A lysine near the end of a short helix stands out on this site, offering a binder both a long hydrocarbon stem to lean on and a charged tip. It belongs to a winged helix family transcriptional regulator from an Acidobacteriota bacterium, possibly just one domain of the full protein. The binder is an 89-residue helical miniprotein.

Target: MVSDGNITISLERCQVVVGKKEISLTMTECSILACLVANQGGTVSRKELILKVWGESFAGKPTTVNTHIQRLRRKLGRVAKALQTVRGQGYRWKCAR

Starting binder: SRRRRALRLLARLIRAARSPQQRAFIINFIAATVPDARERRRFRRELRRALRRGGGVSRRDLRRFERFLNRQVIRAIEFIARNLLGVSR

Structure prediction before any mutation:
């Protein structure tokens, strides 16, 4: 199973596995996390996240992404420090060693 | 080849998608890597068409998909396959 740092994402089960711990996510949260991890430490803009998670038909506000990030961070606990805001640019997943 | 492997992975993803939410994410995630909006909409339509059947992906479908494969699309397919199908590198 491929992971970035010490996490494994299951889109099928809408969960993330950190070590031996399984954390249940909404499909939206899981999708956002997958997008960030897929970008391998690079920054993903809010617009890119919207396109990848909701598609071209998204009618909501870009700040909707912030709300989901906040919820995702809350669920991730200590591992959330890898989910970084890059001010003015977007978000990234960058694991500490 | 990496392109042919990516096409096989895409066929497996289409077959494995079970929920409307998984199908929508597969479509959006993969198609979003196509920079041209017109081409992106075409790719989304082709992916949606194949996913609608839920069974198999025809050779015709694979030929249609092949036109859209660039490095970024291939990487997106490989990533989702690892995380939905459990396929190793």
């Amino acid at each position: 199973m491929v992971s970035d740092g010490n996490i494994t994402i299951s889109l099928e089960r809408c969960q993330v596995v950190v070590g031996k711990k399984e954390i249940s996510l909404t499909m939206t949260e899981c999708s956002i996390l997958a997008c960030l991890v897929a970008n391998q430490g690079g920054t993903v803009s809010r617009k890119e996240l919207i396109l990848k998670v909701w598609g071209e038909s998204f009618a909501g506000k870009p700040t909707t992404v912030n709300t989901h990030i906040q919820r995702l961070r809350r669920k991730l606990g200590r591992v959330a420090k890898a989910l970084q805001t890059v001010r003015g640019q977007g978000y990234r997943w960058k694991c500490a060693r | 080849s990496r392109r042919r492997r990516a096409l096989r992975l895409l066929a497996r993803l289409i077959r494995a998608a079970r929920s409307p939410q998984q199908r929508a994410f597969i479509i959006n995630f993969i198609a979003a890597t196509v920079p041209d909006a017109r081409e992106r909409r075409r790719f989304r339509r082709e992916l949606r068409r194949a996913l609608r059947r839920g069974g198999g992906v025809s050779r015709r479908d694979l030929r249609r998909f092949e036109r859209f494969l660039n490095r970024q699309v291939i990487r997106a397919i490989e990533f989702i396959a690892r995380n939905l199908l459990g396929v190793s590198r």

That lysine is the target's Lys52. The site runs from a loop carrying Leu11 and Glu12, across a helix bearing Met27, Ser31, Cys35 and Ala38, to Lys52 and the following loop at Gly55 and Glu56. Every structure and binding verdict here comes from computation, not experiment.

All substitutions are in the binder. Each candidate is built on, and compared with, the best design so far, called the working design.

## Candidate 1: Phe29Pro + Leu84Trp

Phe29, in the binder's second helix, packs against the target's Cys35, Ala38 and Lys52. Leu84, in the fifth, rests on the target's Leu11 and Glu12. With Phe29Pro + Leu84Trp, the predicted grip loosens sharply.

No reliable bound arrangement emerges. Proline removes an aromatic surface and tends to break helices, while tryptophan may crowd the target's loop. Either could be responsible.

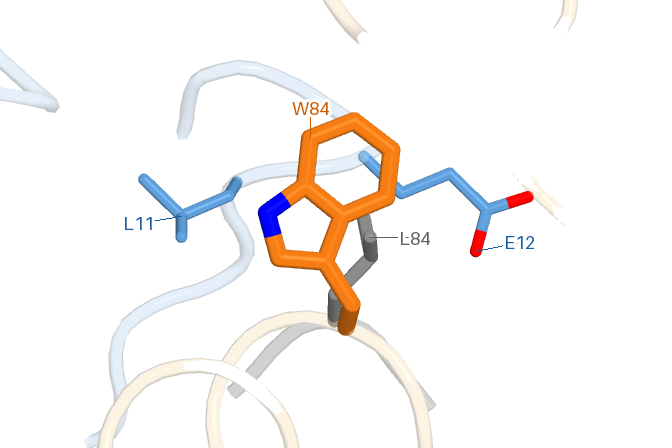
Leu84Trp, laid onto the earlier design's pose near the target's Leu11 and Glu12, with the old side chain gray, the new one orange and target residues blue. Dashes in these pictures mark polar contacts in a single prediction; the text follows the consensus of the predictions, so the two can differ.

## Candidate 2: Phe25Leu + Arg89Gln

The binder's Phe25, in the second helix, touches the target's Leu11, Met27, Ser31 and Cys35. Arg89, at the binder's tail, has no steady partner. Modelled binding drops with this pair.

The binder's placement becomes uncertain. Phe25Leu is the likelier cause, since leucine covers less surface than the ring, but it is not tested alone.

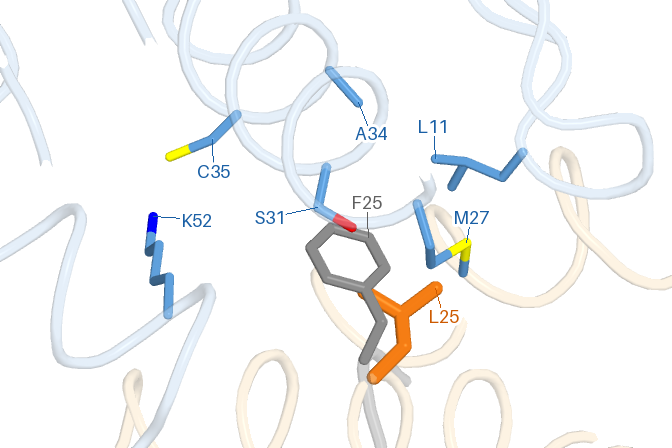
Phe25Leu among the target's Leu11, Met27, Ser31 and Cys35.

## Candidate 3: Phe25Trp

Phe25Trp by itself enlarges the ring lying between the target's Leu11 and Cys35. Predicted affinity falls below the working design's.

Again the pose is unreliable. With both a smaller and a larger side chain faring worse, this spot seems to select for shape as well as hydrophobicity.

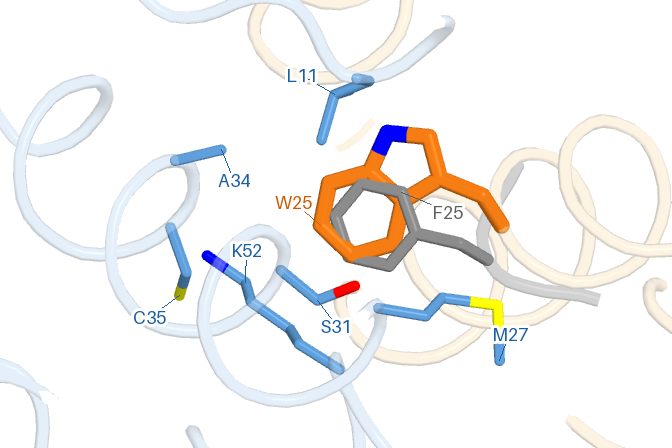
Phe25Trp near the target's Leu11, Met27, Ser31 and Cys35.

## Candidate 4: Ala32Asn + Asn83Phe

The binder's Ala32 sits against the target's Leu51 and Lys52. Asn83, in the fifth helix, packs on the target's Leu11 and shares a backbone hydrogen bond with it. Changing both leaves a much weaker computed hold.

The complex cannot be modelled with confidence. Asparagine may be too large and polar for alanine's place, or the rigid ring may fit poorly at 83.

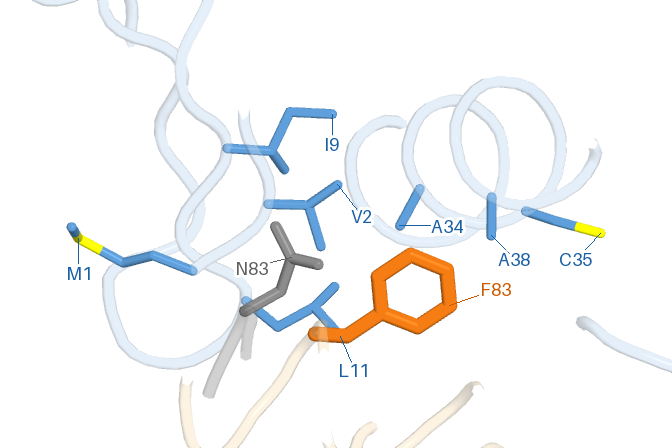
Asn83Phe beside the target's Val2, Ile9 and Leu11.

## Candidate 5: Asn28His

Asn28, in the binder's second helix, lies against the target's Lys52 and Gly55. With histidine there, binding declines in the model.

No dependable pose remains. The imidazole ring may be too bulky this close to the target's backbone.

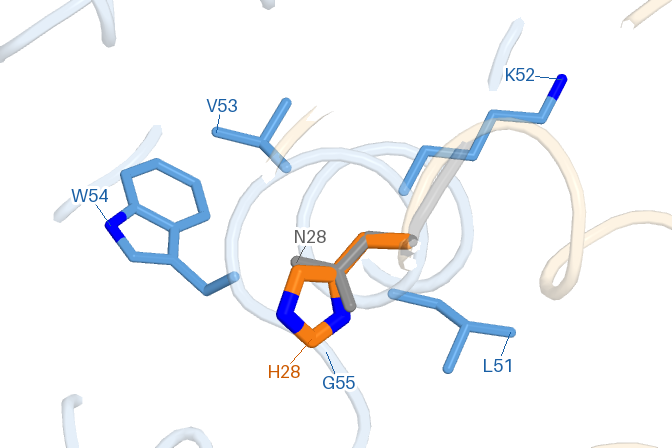
Asn28His next to the target's Lys52 and Gly55.

## Candidate 6: Phe25Ile + Val57Ala

This pair replaces the binder's ring over the target's Met27, Ser31 and Cys35, and trims Val57, a loop residue with no steady target contact. Expected affinity is diminished.

The docking is again uncertain. Branched isoleucine probably cannot reproduce phenylalanine's flat face, consistent with the other variants at 25, though Val57Ala may contribute.

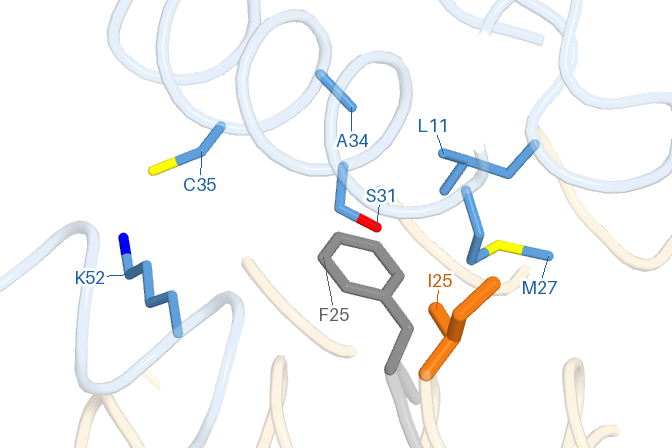
Phe25Ile near the target's Leu11, Met27, Ser31 and Cys35.

## Candidate 7: Gly55Arg

The binder's own Gly55 lies in a loop and makes no lasting contact with the target. Gly55Arg leaves the predicted grip about as it was.

The arginine finds no partner either, which probably explains the indifference. The working design is unchanged.

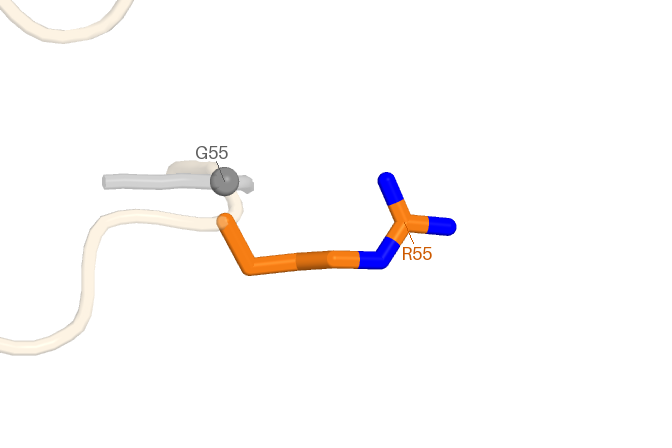
Gly55Arg, with no target residue close enough to draw.

## Candidate 8: Arg40Pro + Phe79Tyr

Arg40, in the binder's third helix, packs on the target's Leu51 and forms a salt bridge with Glu56. Phe79, in the fifth, covers the target's Ala34 and Ala38. Modelled binding plunges when both are replaced.

No trustworthy pose results. Proline gives up the charge and may distort the helix, while tyrosine brings a hydroxyl to a nonpolar patch. Their effects cannot be separated.

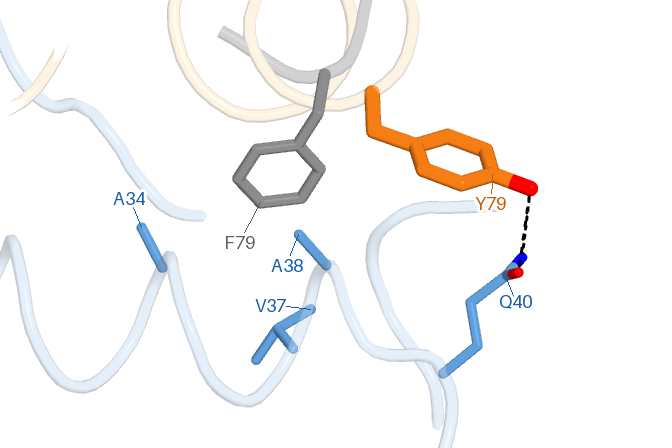
Phe79Tyr by the target's Ala34, Val37 and Ala38.

## Candidate 9: Ala32Gly + Arg82Gln

The binder's Ala32 packs on the target's Leu51 and Lys52, while Arg82 only grazes the target's Met1. Predicted affinity is roughly retained, and the pair is not kept.

Gly32 just brushes Lys52, and the binder's Phe25 loses the target's Cys35. Meanwhile Gln82 makes a backbone hydrogen bond with Met1, and the binder's Asn83 reaches the target's Val2. Gains and losses may cancel.

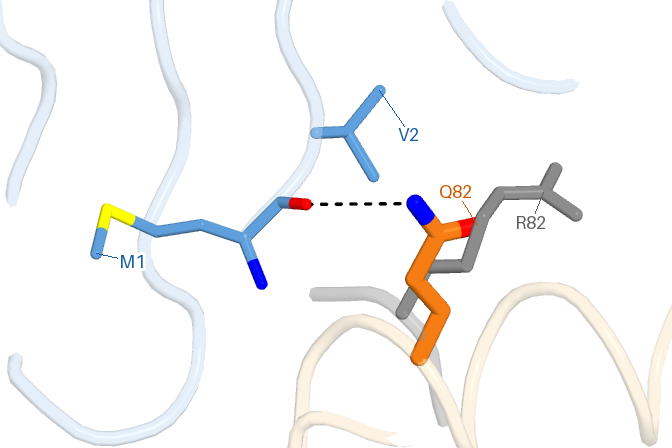
Arg82Gln beside the target's Met1 and Val2.

## Candidate 10: Asn83Leu

Asn83Leu changes the binder residue that packs on the target's Leu11 and bonds to its backbone. The computed grip tightens, and this becomes the working design.

Leu83 loses that hydrogen bond but packs against the target's Val2, Ile9 and Leu11. These nonpolar side chains plausibly prefer leucine to a short polar amide. The earlier phenylalanine came with Ala32Asn, so it says little about this position alone.

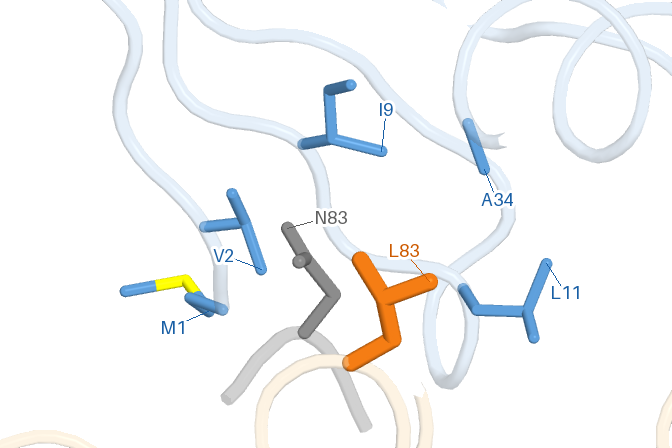
Asn83Leu among the target's Val2, Ile9 and Leu11.

## Candidate 11: Asn28Ser + Arg41Asn

The binder's Asn28 packs on the target's Lys52 and Gly55, and Arg41, in the third helix, skims the target's Glu56. Binding drops steeply in the model.

Ser28 still touches Lys52 and hydrogen bonds to the backbone of the target's Gly55, while Asn41 still skims Glu56. These contacts do not explain so large a fall. Losing positive charge near the glutamate, or asparagine's fit at 28, might matter.

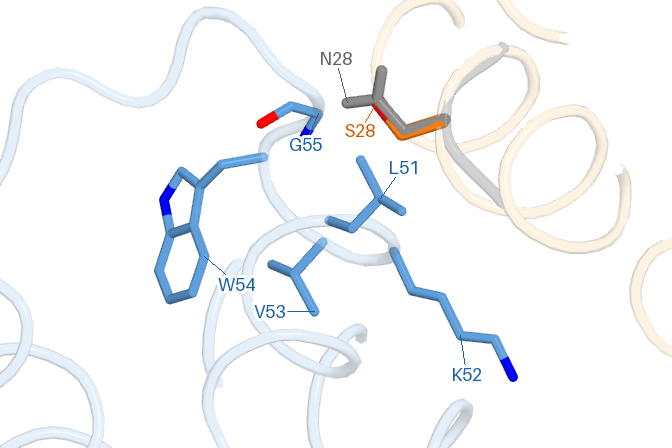
Asn28Ser near the target's Lys52 and Gly55.

## Candidate 12: Thr33Ser + Arg82Gln

The binder's Thr33, in the second helix, has no steady target contact. Arg82 now shares a backbone hydrogen bond with the target's Met1. Predicted affinity improves, and both substitutions carry forward.

Ser33 stays off the interface and Gln82 keeps the same bond, so the contacts offer no explanation, and neither substitution can take sole credit.

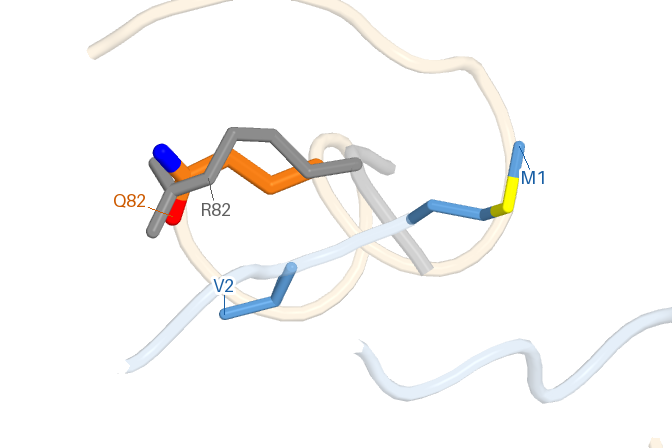
Arg82Gln with the target's Met1 and Val2.

## Candidate 13: Arg44Phe

Arg44, in the binder's third helix, lightly touches the target's Gly55 and Glu56. After Arg44Phe the expected hold is much the same, so the working design stands.

Phe44 makes no steady contact, but the binder's Arg41 gains a salt bridge with Glu56, perhaps compensating.

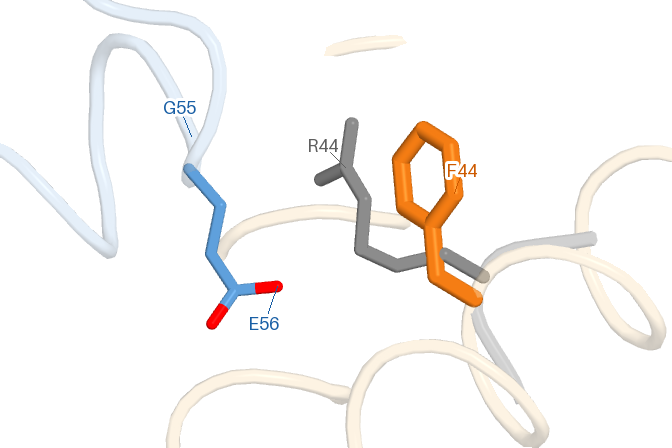
Arg44Phe near the target's Gly55 and Glu56.

## Candidate 14: Arg44Phe + Phe68Asn

The binder's Arg44, at the fringe of the target's Glu56, is replaced along with Phe68, a fourth-helix residue off the interface. Modelled binding holds steady, and neither change is kept.

Neither new side chain engages the target, suggesting that these positions contribute little directly.

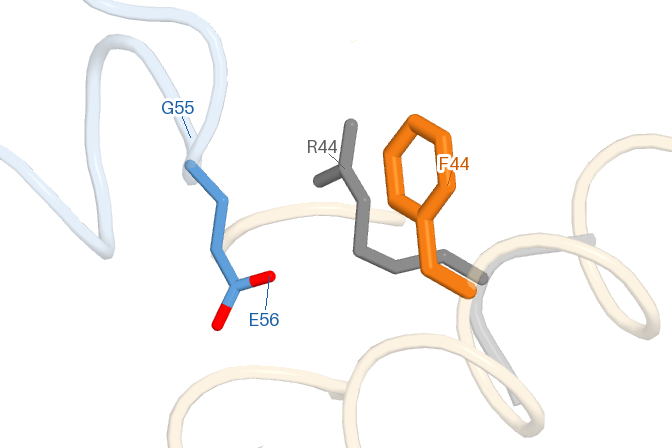
Arg44Phe by the target's Gly55 and Glu56.

## Candidate 15: Ala32Gly + Arg44Phe

This candidate removes the binder's methyl group against the target's Leu51 and Lys52, along with the arginine grazing Gly55 and Glu56. Computed affinity stays level, and the working design remains.

Gly32 keeps only faint contact, Phe44 has none that lasts, and the binder's Arg41 again pairs with Glu56. Position 32 appears to tolerate shrinking.

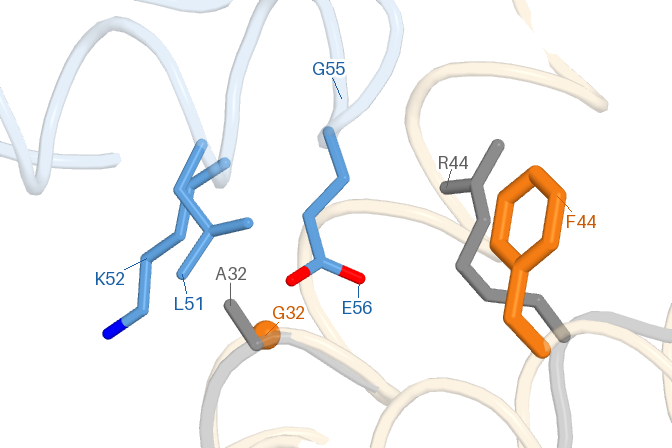
Ala32Gly + Arg44Phe near the target's Leu51, Lys52, Gly55 and Glu56.

## Candidate 16: Leu13Ile + Arg44Phe

Leu13, in the binder's first helix, has no steady target contact, and Arg44 brushes the target's Gly55 and Glu56. The predicted grip strengthens, and both substitutions join the working design.

Neither new residue holds the target, though the binder's Arg41 bridges to Glu56. Arg44Phe alone produced that bridge without a gain, which points to Leu13Ile or the combination, possibly through the binder's internal packing.

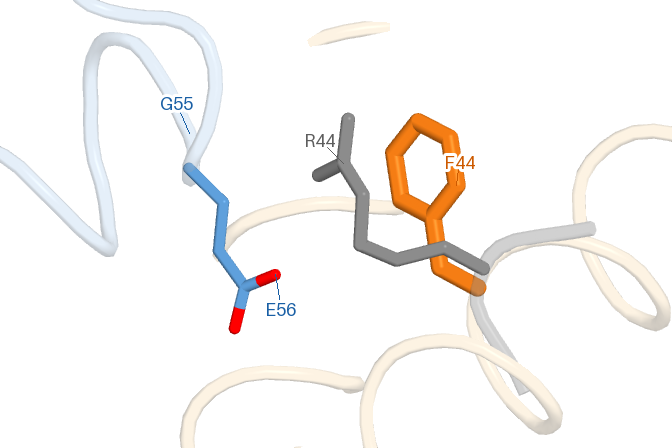
Arg44Phe alongside the target's Gly55 and Glu56.

## Candidate 17: Ile26Val + Leu83Arg

The binder's Ile26, in the second helix, makes no steady target contact. Leu83 packs on the target's Val2, Ile9 and Leu11 and has a backbone hydrogen bond with Met1. Binding rises in the model, and the pair is kept.

Val26 stays off the interface. Arg83 packs on Ile9 and Leu11 and restores the backbone bond to Leu11, and the binder's Leu84 settles onto the target's Leu11 and Glu12. The binder's Phe79 lets go of Val2, and Gln82 of Met1. Arginine's long stem may stand in for leucine, but Ile26Val could share the credit.

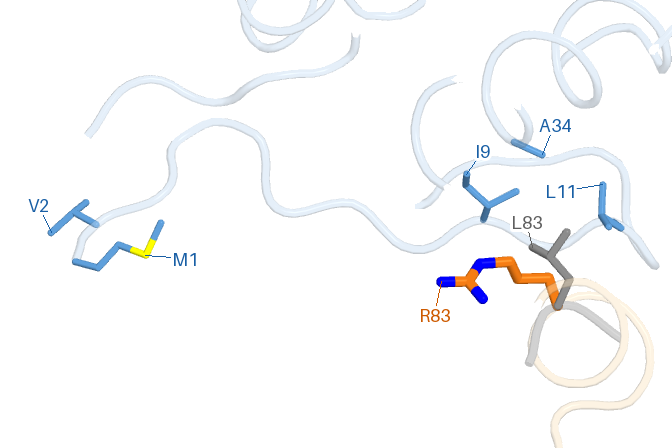
Leu83Arg near the target's Val2, Ile9 and Leu11.

## What the target wants

The best design is candidate 17, carrying Leu13Ile + Ile26Val + Thr33Ser + Arg44Phe + Arg82Gln + Asn83Arg relative to the start. It has a confidently modelled interface and is predicted to bind far better than the starting binder.

Final binder: SRRRRALRLLARIIRAARSPQQRAFVINFIAASVPDARERRRFFRELRRALRRGGGVSRRDLRRFERFLNRQVIRAIEFIAQRLLGVSR

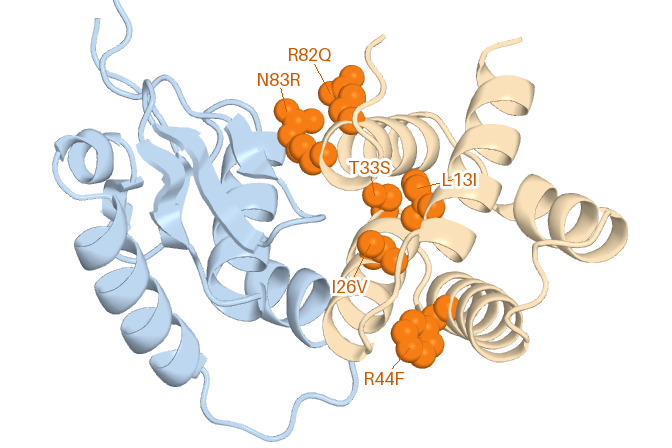
The final complex, with the target pale blue, the binder pale orange and side chains that differ from the start as orange spheres.

The predictions favor an aromatic center. The binder's Phe25 spans the target from Leu11 and Met27 to Lys52 and Val53, and every candidate replacing it fares worse. The binder's Phe29 and Phe79 cover the neighboring patch around the target's Ala38, although both were changed only in pairs. Near the target's Lys52, the models prefer asparagine at binder position 28 and accept alanine or glycine at 32.

At one edge, they favor a side chain at binder position 83 with enough hydrocarbon to meet the target's Ile9 and Leu11, either leucine or arginine, with Leu84 alongside. At the other, the binder's Arg40 and Arg41 answer the charge of the target's Glu56, while Arg44 is dispensable. Modest changes off the interface accompany several gains, for reasons the contacts leave open.

The predictions argue against resizing Phe25 or putting histidine at 28. With less certainty, they also discourage prolines in the contacting helices, a larger polar residue at 32, and removing the arginines that pair with Glu56.